# Side chains at a minibinder interface

The binder covers a patch of helices and loops on a bacterial transporter, where leucine, cysteine, phenylalanine and tryptophan lie among lysines and small polar residues.

The target sequence, possibly a single domain of the protein: MPDKDVAPLMNEQQTREPLHGVTLEQIVKSLVEFYGWEELGKCLDIKCFTLNPSVKSSLKFLRKTPWARRKVEHLYLASKKSDV

The starting 84-residue minibinder: QSPEAIAEQLKDALILIEALIGDGDKAAIKGVNEFYDLAKKFNKEVAESAKKLLKILKENPKNKAEASKKELEELKKRIEKAAQ

Computed backbone of the complex, before any changes:
Amino acid sequence: MPDKDVAPLMNEQQTREPLHGVTLEQIVKSLVEFYGWEELGKCLDIKCFTLNPSVKSSLKFLRKTPWARRKVEHLYLASKKSDV
Amino acid sequence: QSPEAIAEQLKDALILIEALIGDGDKAAIKGVNEFYDLAKKFNKEVAESAKKLLKILKENPKNKAEASKKELEELKKRIEKAAQ
């Protein structure tokens, strides 16, 4: 039942294709560098990020929590759209 | 906020708490304290059970890993039962 958390806001294939070759670890490291844990948790409404986890512990969480992973991935894509 | 929504938030919090225990007890303890505050609004038995986990983390016994794992599983079961 992998789809219950979120109605399809976007085509899921489209979301995955832009992330081809980018690991979840790379995504988290990039976002944490830019926002910091506290602001990242506030932006994504992932309150437990405000506990200042490590990248490693956050990856364990995101791999088990599809709704949070999607938020992280979508923010990353939006942030890269602003880069060179 | 519905009891079902709170139950899901509590289960997500446990996922991160479990990851934090392996990463550093200070963040895990803070996470359990925040879990406790939310759990009080949901079910007092779940909140009281969280105190056992908090005690294990603060006292750091020889069997911390085994005891923590046991209490995390018990908390998950109690949340599910209380949400029925």

Nothing here is measured at the bench; all structures and binding outcomes are computed. Each candidate makes substitutions in the baseline, the best binder so far, and is compared with it.

## Helix 1 and the target's nonpolar patch

Q: Is the candidate with L16->Q, A19->G and D23->R predicted to bind worse than the starting baseline?

A: Yes, much worse. In baseline helix 1, L16 rests against target C48, L51 and F61, A19 meets target S57 and K60, and D23 hydrogen-bonds to target S54 and S57. The candidate has no reliable placement; lost nonpolar contact may contribute.

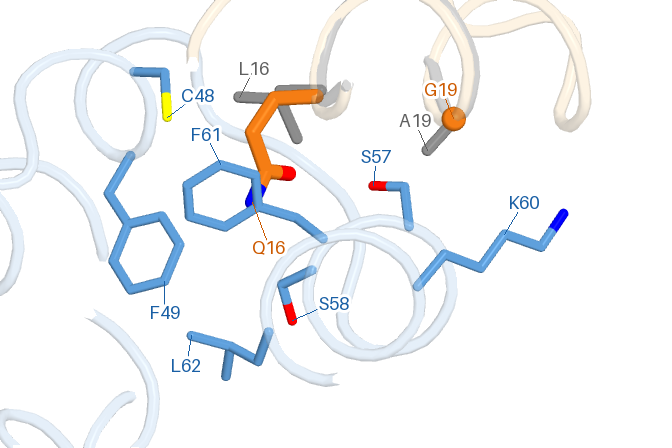
L16->Q and A19->G overlaid on the earlier pose near target C48, S57 and F61, with old side chains gray, new ones orange and target residues blue. Dashes in these pictures mark polar contacts in a single prediction; only those that persist from model to model count as bonds in the text.

Q: Is the target expected to be bound less tightly after A19->I?

A: No, far more tightly. Isoleucine keeps alanine's contacts with target S57 and K60 and also reaches F61, probably filling space beside the ring. This becomes the baseline.

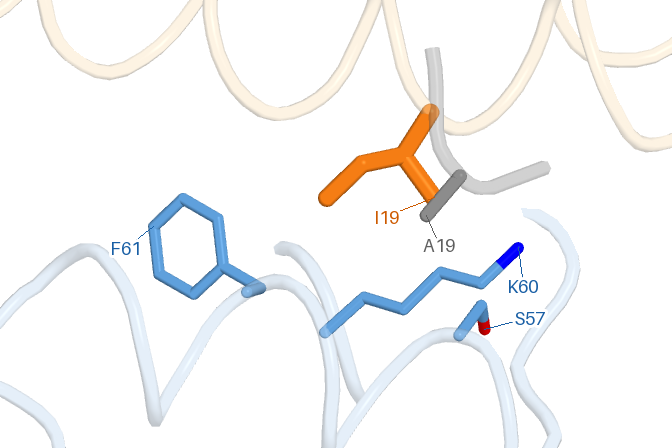
A19->I with target S57, K60 and F61.

Q: Do I19->Y and D23->H weaken or strengthen the predicted association?

A: They weaken it greatly. Baseline I19 meets target S57, K60 and F61, while D23 now only grazes S57. No dependable binding geometry emerges. Tyrosine may be too bulky, but the two effects cannot be separated.

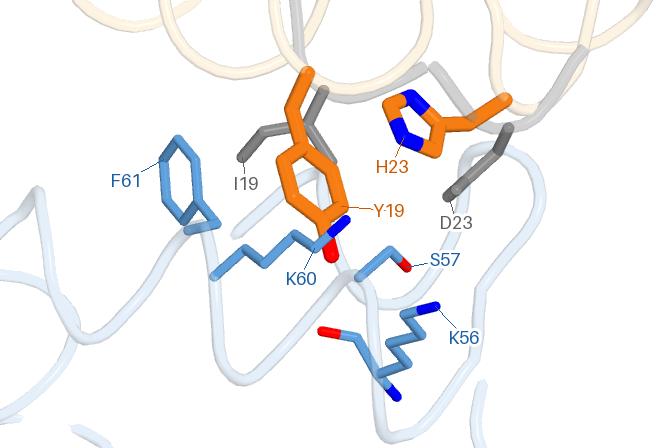
I19->Y and D23->H overlaid on the earlier pose near target K56, S57, K60 and F61.

Q: With D23->V, is modelled binding tightened or loosened?

A: Loosened sharply, by the look of it, and the binder's placement becomes uncertain. The faint contact between D23 and target S57 does not explain so large a loss.

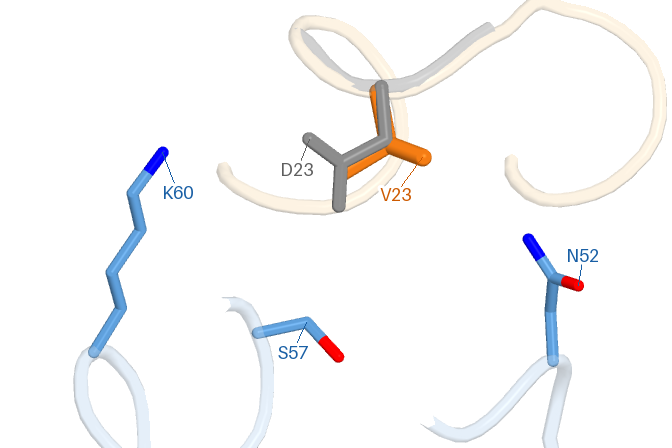
D23->V overlaid on the earlier pose near target N52, S57 and K60.

Q: Does L16->M improve predicted binding?

A: No, it is much worse. Leucine touches target K47, C48, L51 and F61; methionine trades K47 for S57. Binder L20 and K30 lose target L51, and binder E34 loses its salt bridge to target K47, although D23 gains one to target K60. The longer side chain may shift how the binder sits.

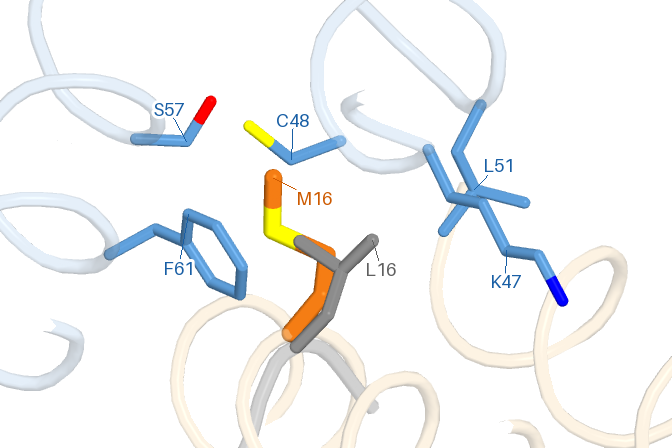
L16->M with target K47, C48, L51, S57 and F61.

Q: Is the candidate with L16->I and I19->V computed to bind worse than the baseline?

A: Yes, far worse. Both original residues touch target F61, and the candidate cannot be placed with confidence. Since both replacements are nonpolar, shape and size seem to matter.

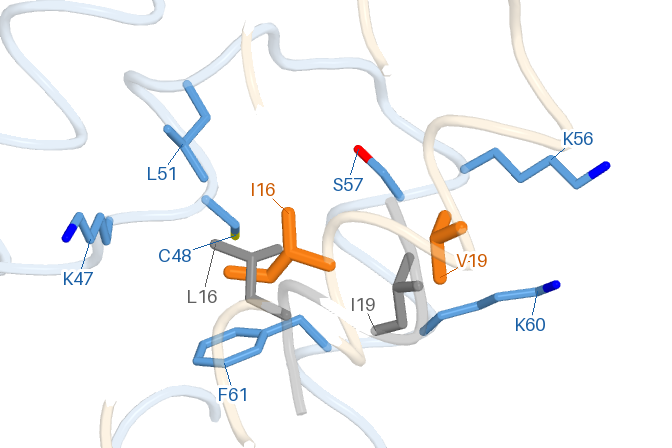
L16->I and I19->V with target C48, L51, S57 and F61.

## The rim around the patch

Q: Is the target expected to be held less tightly after A13->E and A65->E?

A: No, more tightly. Neither alanine has a lasting target contact. E13, in helix 1, forms a salt bridge with target K47, while E65, in helix 4, gains no partner. The new charge pair is the likelier cause, though it is not tested alone. Both substitutions carry forward.

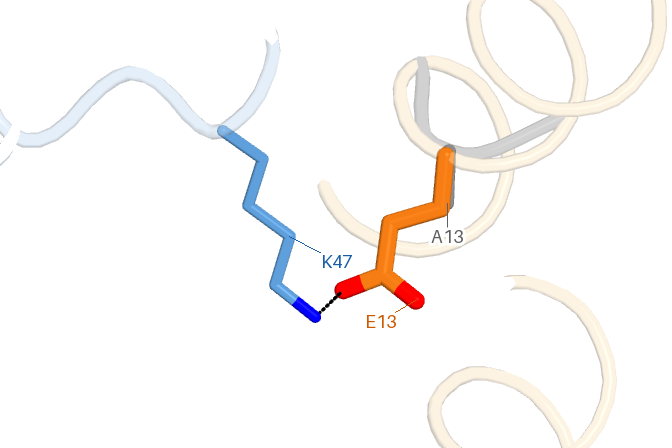
A13->E with target K47.

Q: Does L20->F weaken or strengthen the modelled association?

A: It weakens it. In helix 1, L20 touches target L51, and phenylalanine adds N52 and S57. These broader contacts leave the loss unexplained.

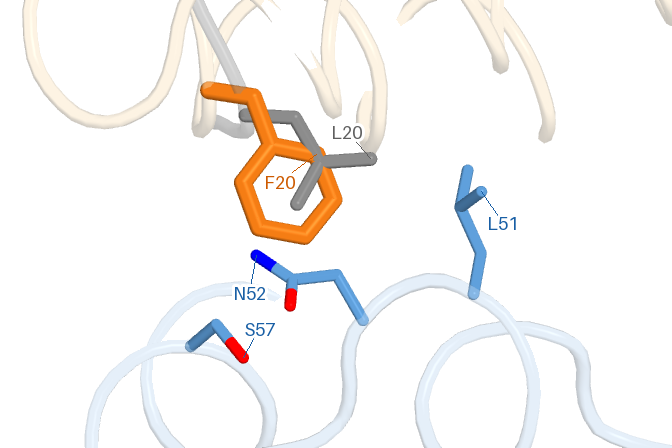
L20->F with target L51, N52 and S57.

Q: With D12->E and I15->Y, is predicted binding tightened or loosened?

A: Loosened, apparently. In helix 1, E12 keeps aspartate's hydrogen bond to target W67 and adds contact with T65. Y15 keeps isoleucine's contacts with target F61 and K64 and hydrogen-bonds to the K60 backbone. However, binder L16 loses target L51, so the larger residues may displace the helix.

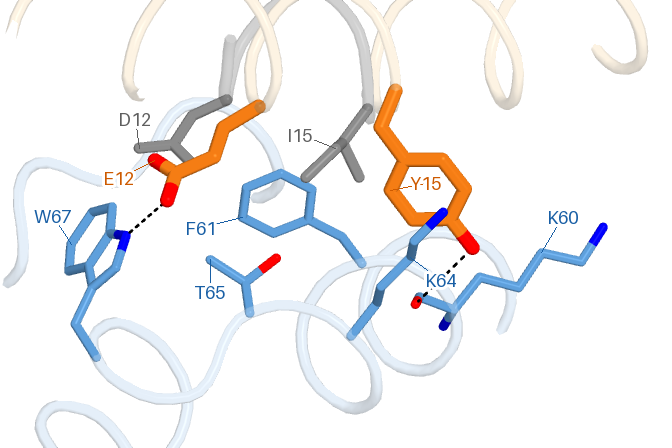
D12->E and I15->Y with target K60, F61, K64, T65 and W67.

Q: Do L20->F, E34->D and the binder's own K64->A improve computed binding?

A: Yes, it goes up. F20 retains target L51 and adds S57, D34 in helix 2 preserves the salt bridge to target K47 and now nestles against it, and position 64 in helix 4 has no lasting contact either way. Binder D23 also gains a salt bridge to target K60, and binder D25 a hydrogen bond to target N52. L20->F alone was unfavorable earlier, so credit stays with the combination. All three enter the baseline.

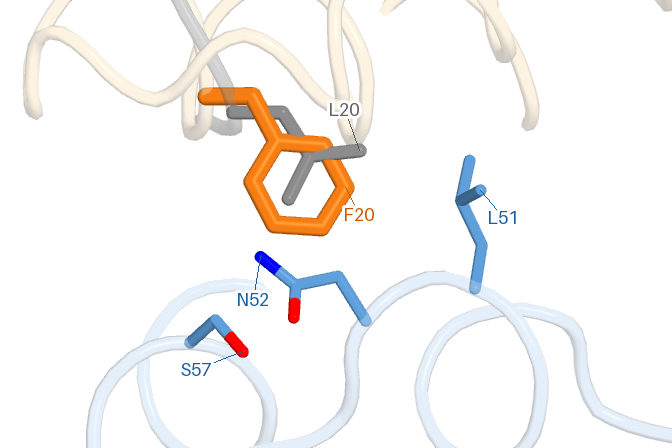
L20->F with target L51, N52 and S57.

## Around target F61

Q: Is the candidate with D12->V and I19->V predicted to bind worse than the baseline?

A: Yes, much worse. V12 touches target F61 and W67 but cannot make aspartate's hydrogen bond to W67. V19 keeps isoleucine's partners with less bulk. Either change could be costly, despite a new salt bridge between binder E18 and target K64.

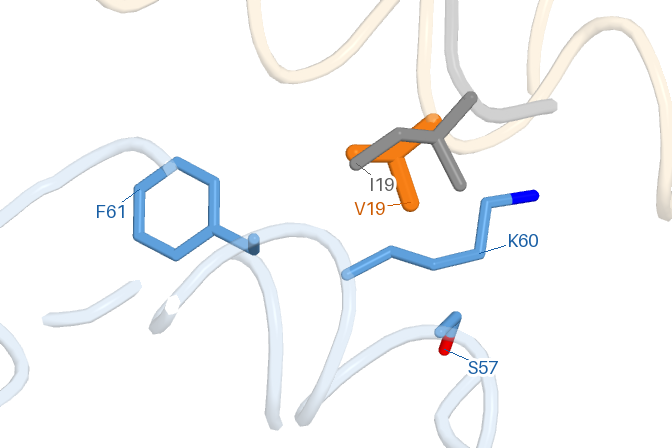
I19->V with target S57, K60 and F61.

Q: Is the target expected to be bound less tightly after L16->F?

A: Yes, far less tightly. The ring keeps target K47, C48 and L51 but loses F61. Binder E13, F20 and D23 also lose interactions with target K47, L51 and K60, respectively, suggesting that the ring fits leucine's space poorly.

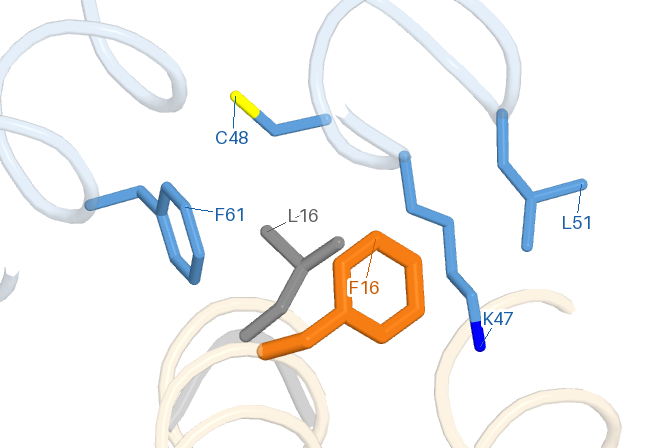
L16->F with target K47, C48, L51 and F61.

Q: Do I15->H and D23->Y weaken or strengthen the computed association?

A: They weaken it severely, leaving no trustworthy placement. The candidate gives up a nonpolar side chain against target F61 and K64 and the charge paired with target K60; either loss could matter.

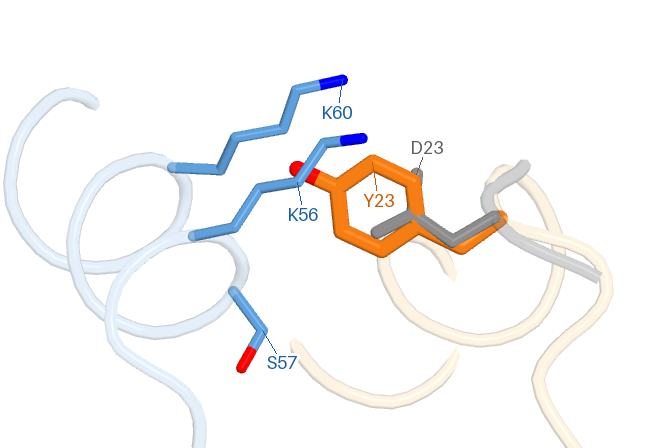
D23->Y with target K56, S57 and K60.

Q: With I19->V alone, is modelled binding tightened or loosened?

A: Greatly loosened, it seems. Valine still meets target S57, K60 and F61, but with one carbon fewer it probably fills the space less well. This substitution could account for much of the loss in both earlier pairs containing it.

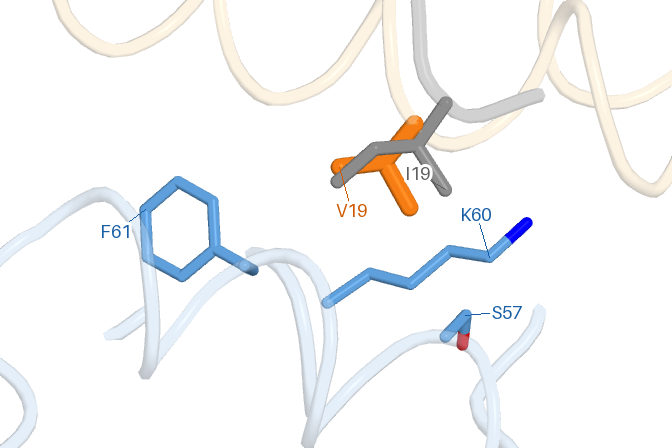
I19->V with target S57, K60 and F61.

Q: Does I15->L improve predicted binding?

A: No, it stays about the same. Leucine lies against target F61 and K64 as isoleucine does, and binder D12 gains contact with target F61. Either nonpolar shape appears acceptable. The baseline keeps I15.

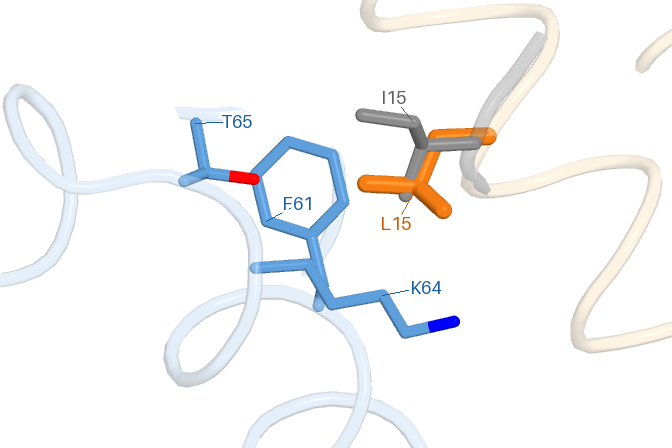
I15->L with target F61, K64 and T65.

## Helix 1, the adjoining loop and helix 2

Q: Is the candidate with D23->N, A27->T and K30->S predicted to bind worse than the baseline?

A: Yes, far worse. Baseline D23 pairs with target K60, while A27 and K30 in helix 2 touch target N52 and L51, respectively. Asparagine removes the acidic charge, but with three changes and no reliable geometry the cause remains open.

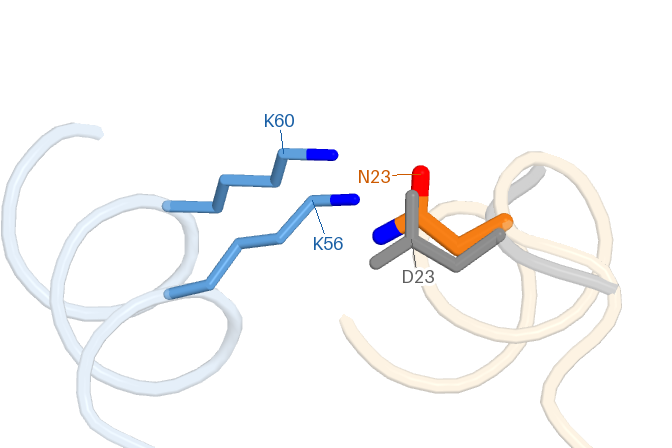
D23->N overlaid on the earlier pose near target K56 and K60.

Q: Is the target expected to be held less tightly after L16->D?

A: Yes, much less tightly, with no convincing bound arrangement. Leucine sits among target K47, C48, L51 and F61, where burying a short, charged side chain is probably costly.

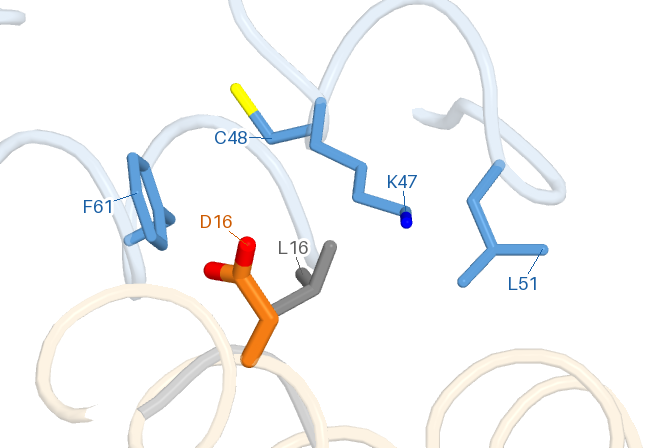
L16->D overlaid on the earlier pose near target K47, C48, L51 and F61.

Q: Do D23->E and D25->L weaken or strengthen the modelled association?

A: They weaken it greatly. E23 retains the salt bridge to target K60 and also touches K56, while L25 in the loop loses aspartate's hydrogen bond to target N52. The missing bond, the longer acid or both may be responsible.

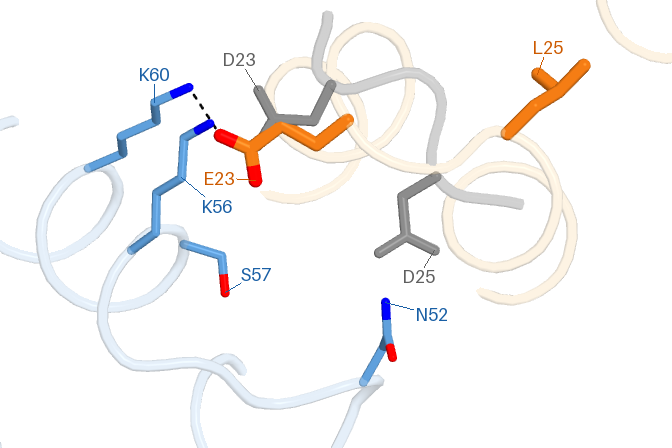
D23->E and D25->L with target N52, K56, S57 and K60.

Q: With L16->R and F20->A, is predicted binding tightened or loosened?

A: Loosened sharply, by the look of it, and placement is uncertain. Arginine brings positive charge to leucine's largely nonpolar site beside target K47, while alanine removes the ring covering target L51 and S57. Both plausibly contribute.

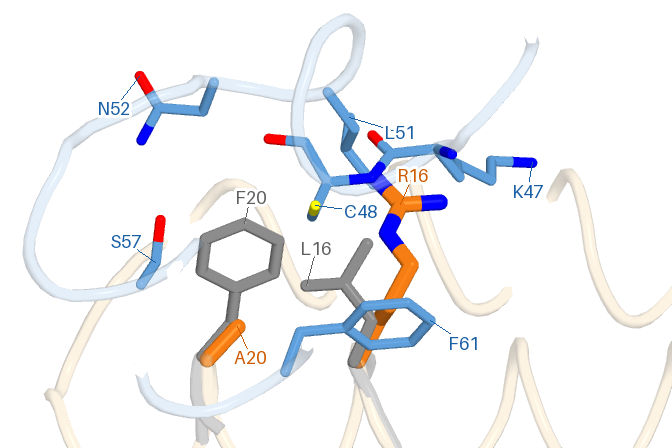
L16->R and F20->A overlaid on the earlier pose near target K47, L51, S57 and F61.

## The whole interface

The best design carries A13->E, A19->I, L20->F, E34->D, K64->A and A65->E. It is predicted to bind far better than the start, through a confidently modelled interface.

Its sequence: QSPEAIAEQLKDELILIEIFIGDGDKAAIKGVNDFYDLAKKFNKEVAESAKKLLKILKENPKNAEEASKKELEELKKRIEKAAQ

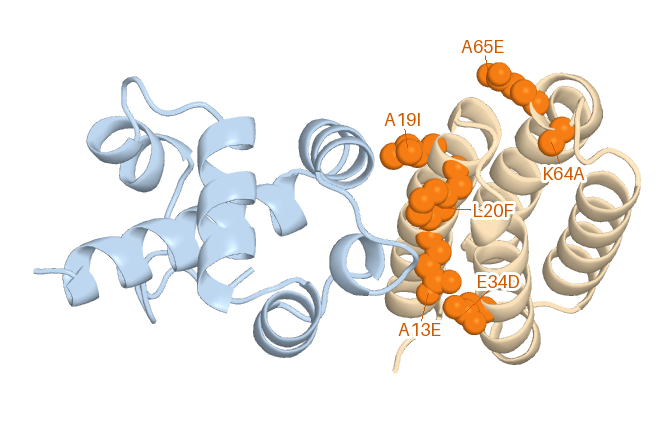
The final complex, with the target pale blue, the binder pale orange and side chains that differ from the start as orange spheres.

The predictions favor a closely fitted nonpolar center on binder helix 1: leucine at 16 against target C48, L51 and F61, isoleucine at 19 reaching target F61, and isoleucine or leucine at 15. Phenylalanine at 20 is favored only alongside its companion substitutions.

Around that center, they favor acidic binder residues: D12 for target W67, E13 and D34 for target K47, D23 for target K60, and D25 for target N52. Most of this support comes from combined substitutions.

They disfavor methionine, phenylalanine or aspartate at 16, alanine or valine at 19, and valine at 23. Extra contacts alone are a poor guide, especially when neighboring residues lose theirs.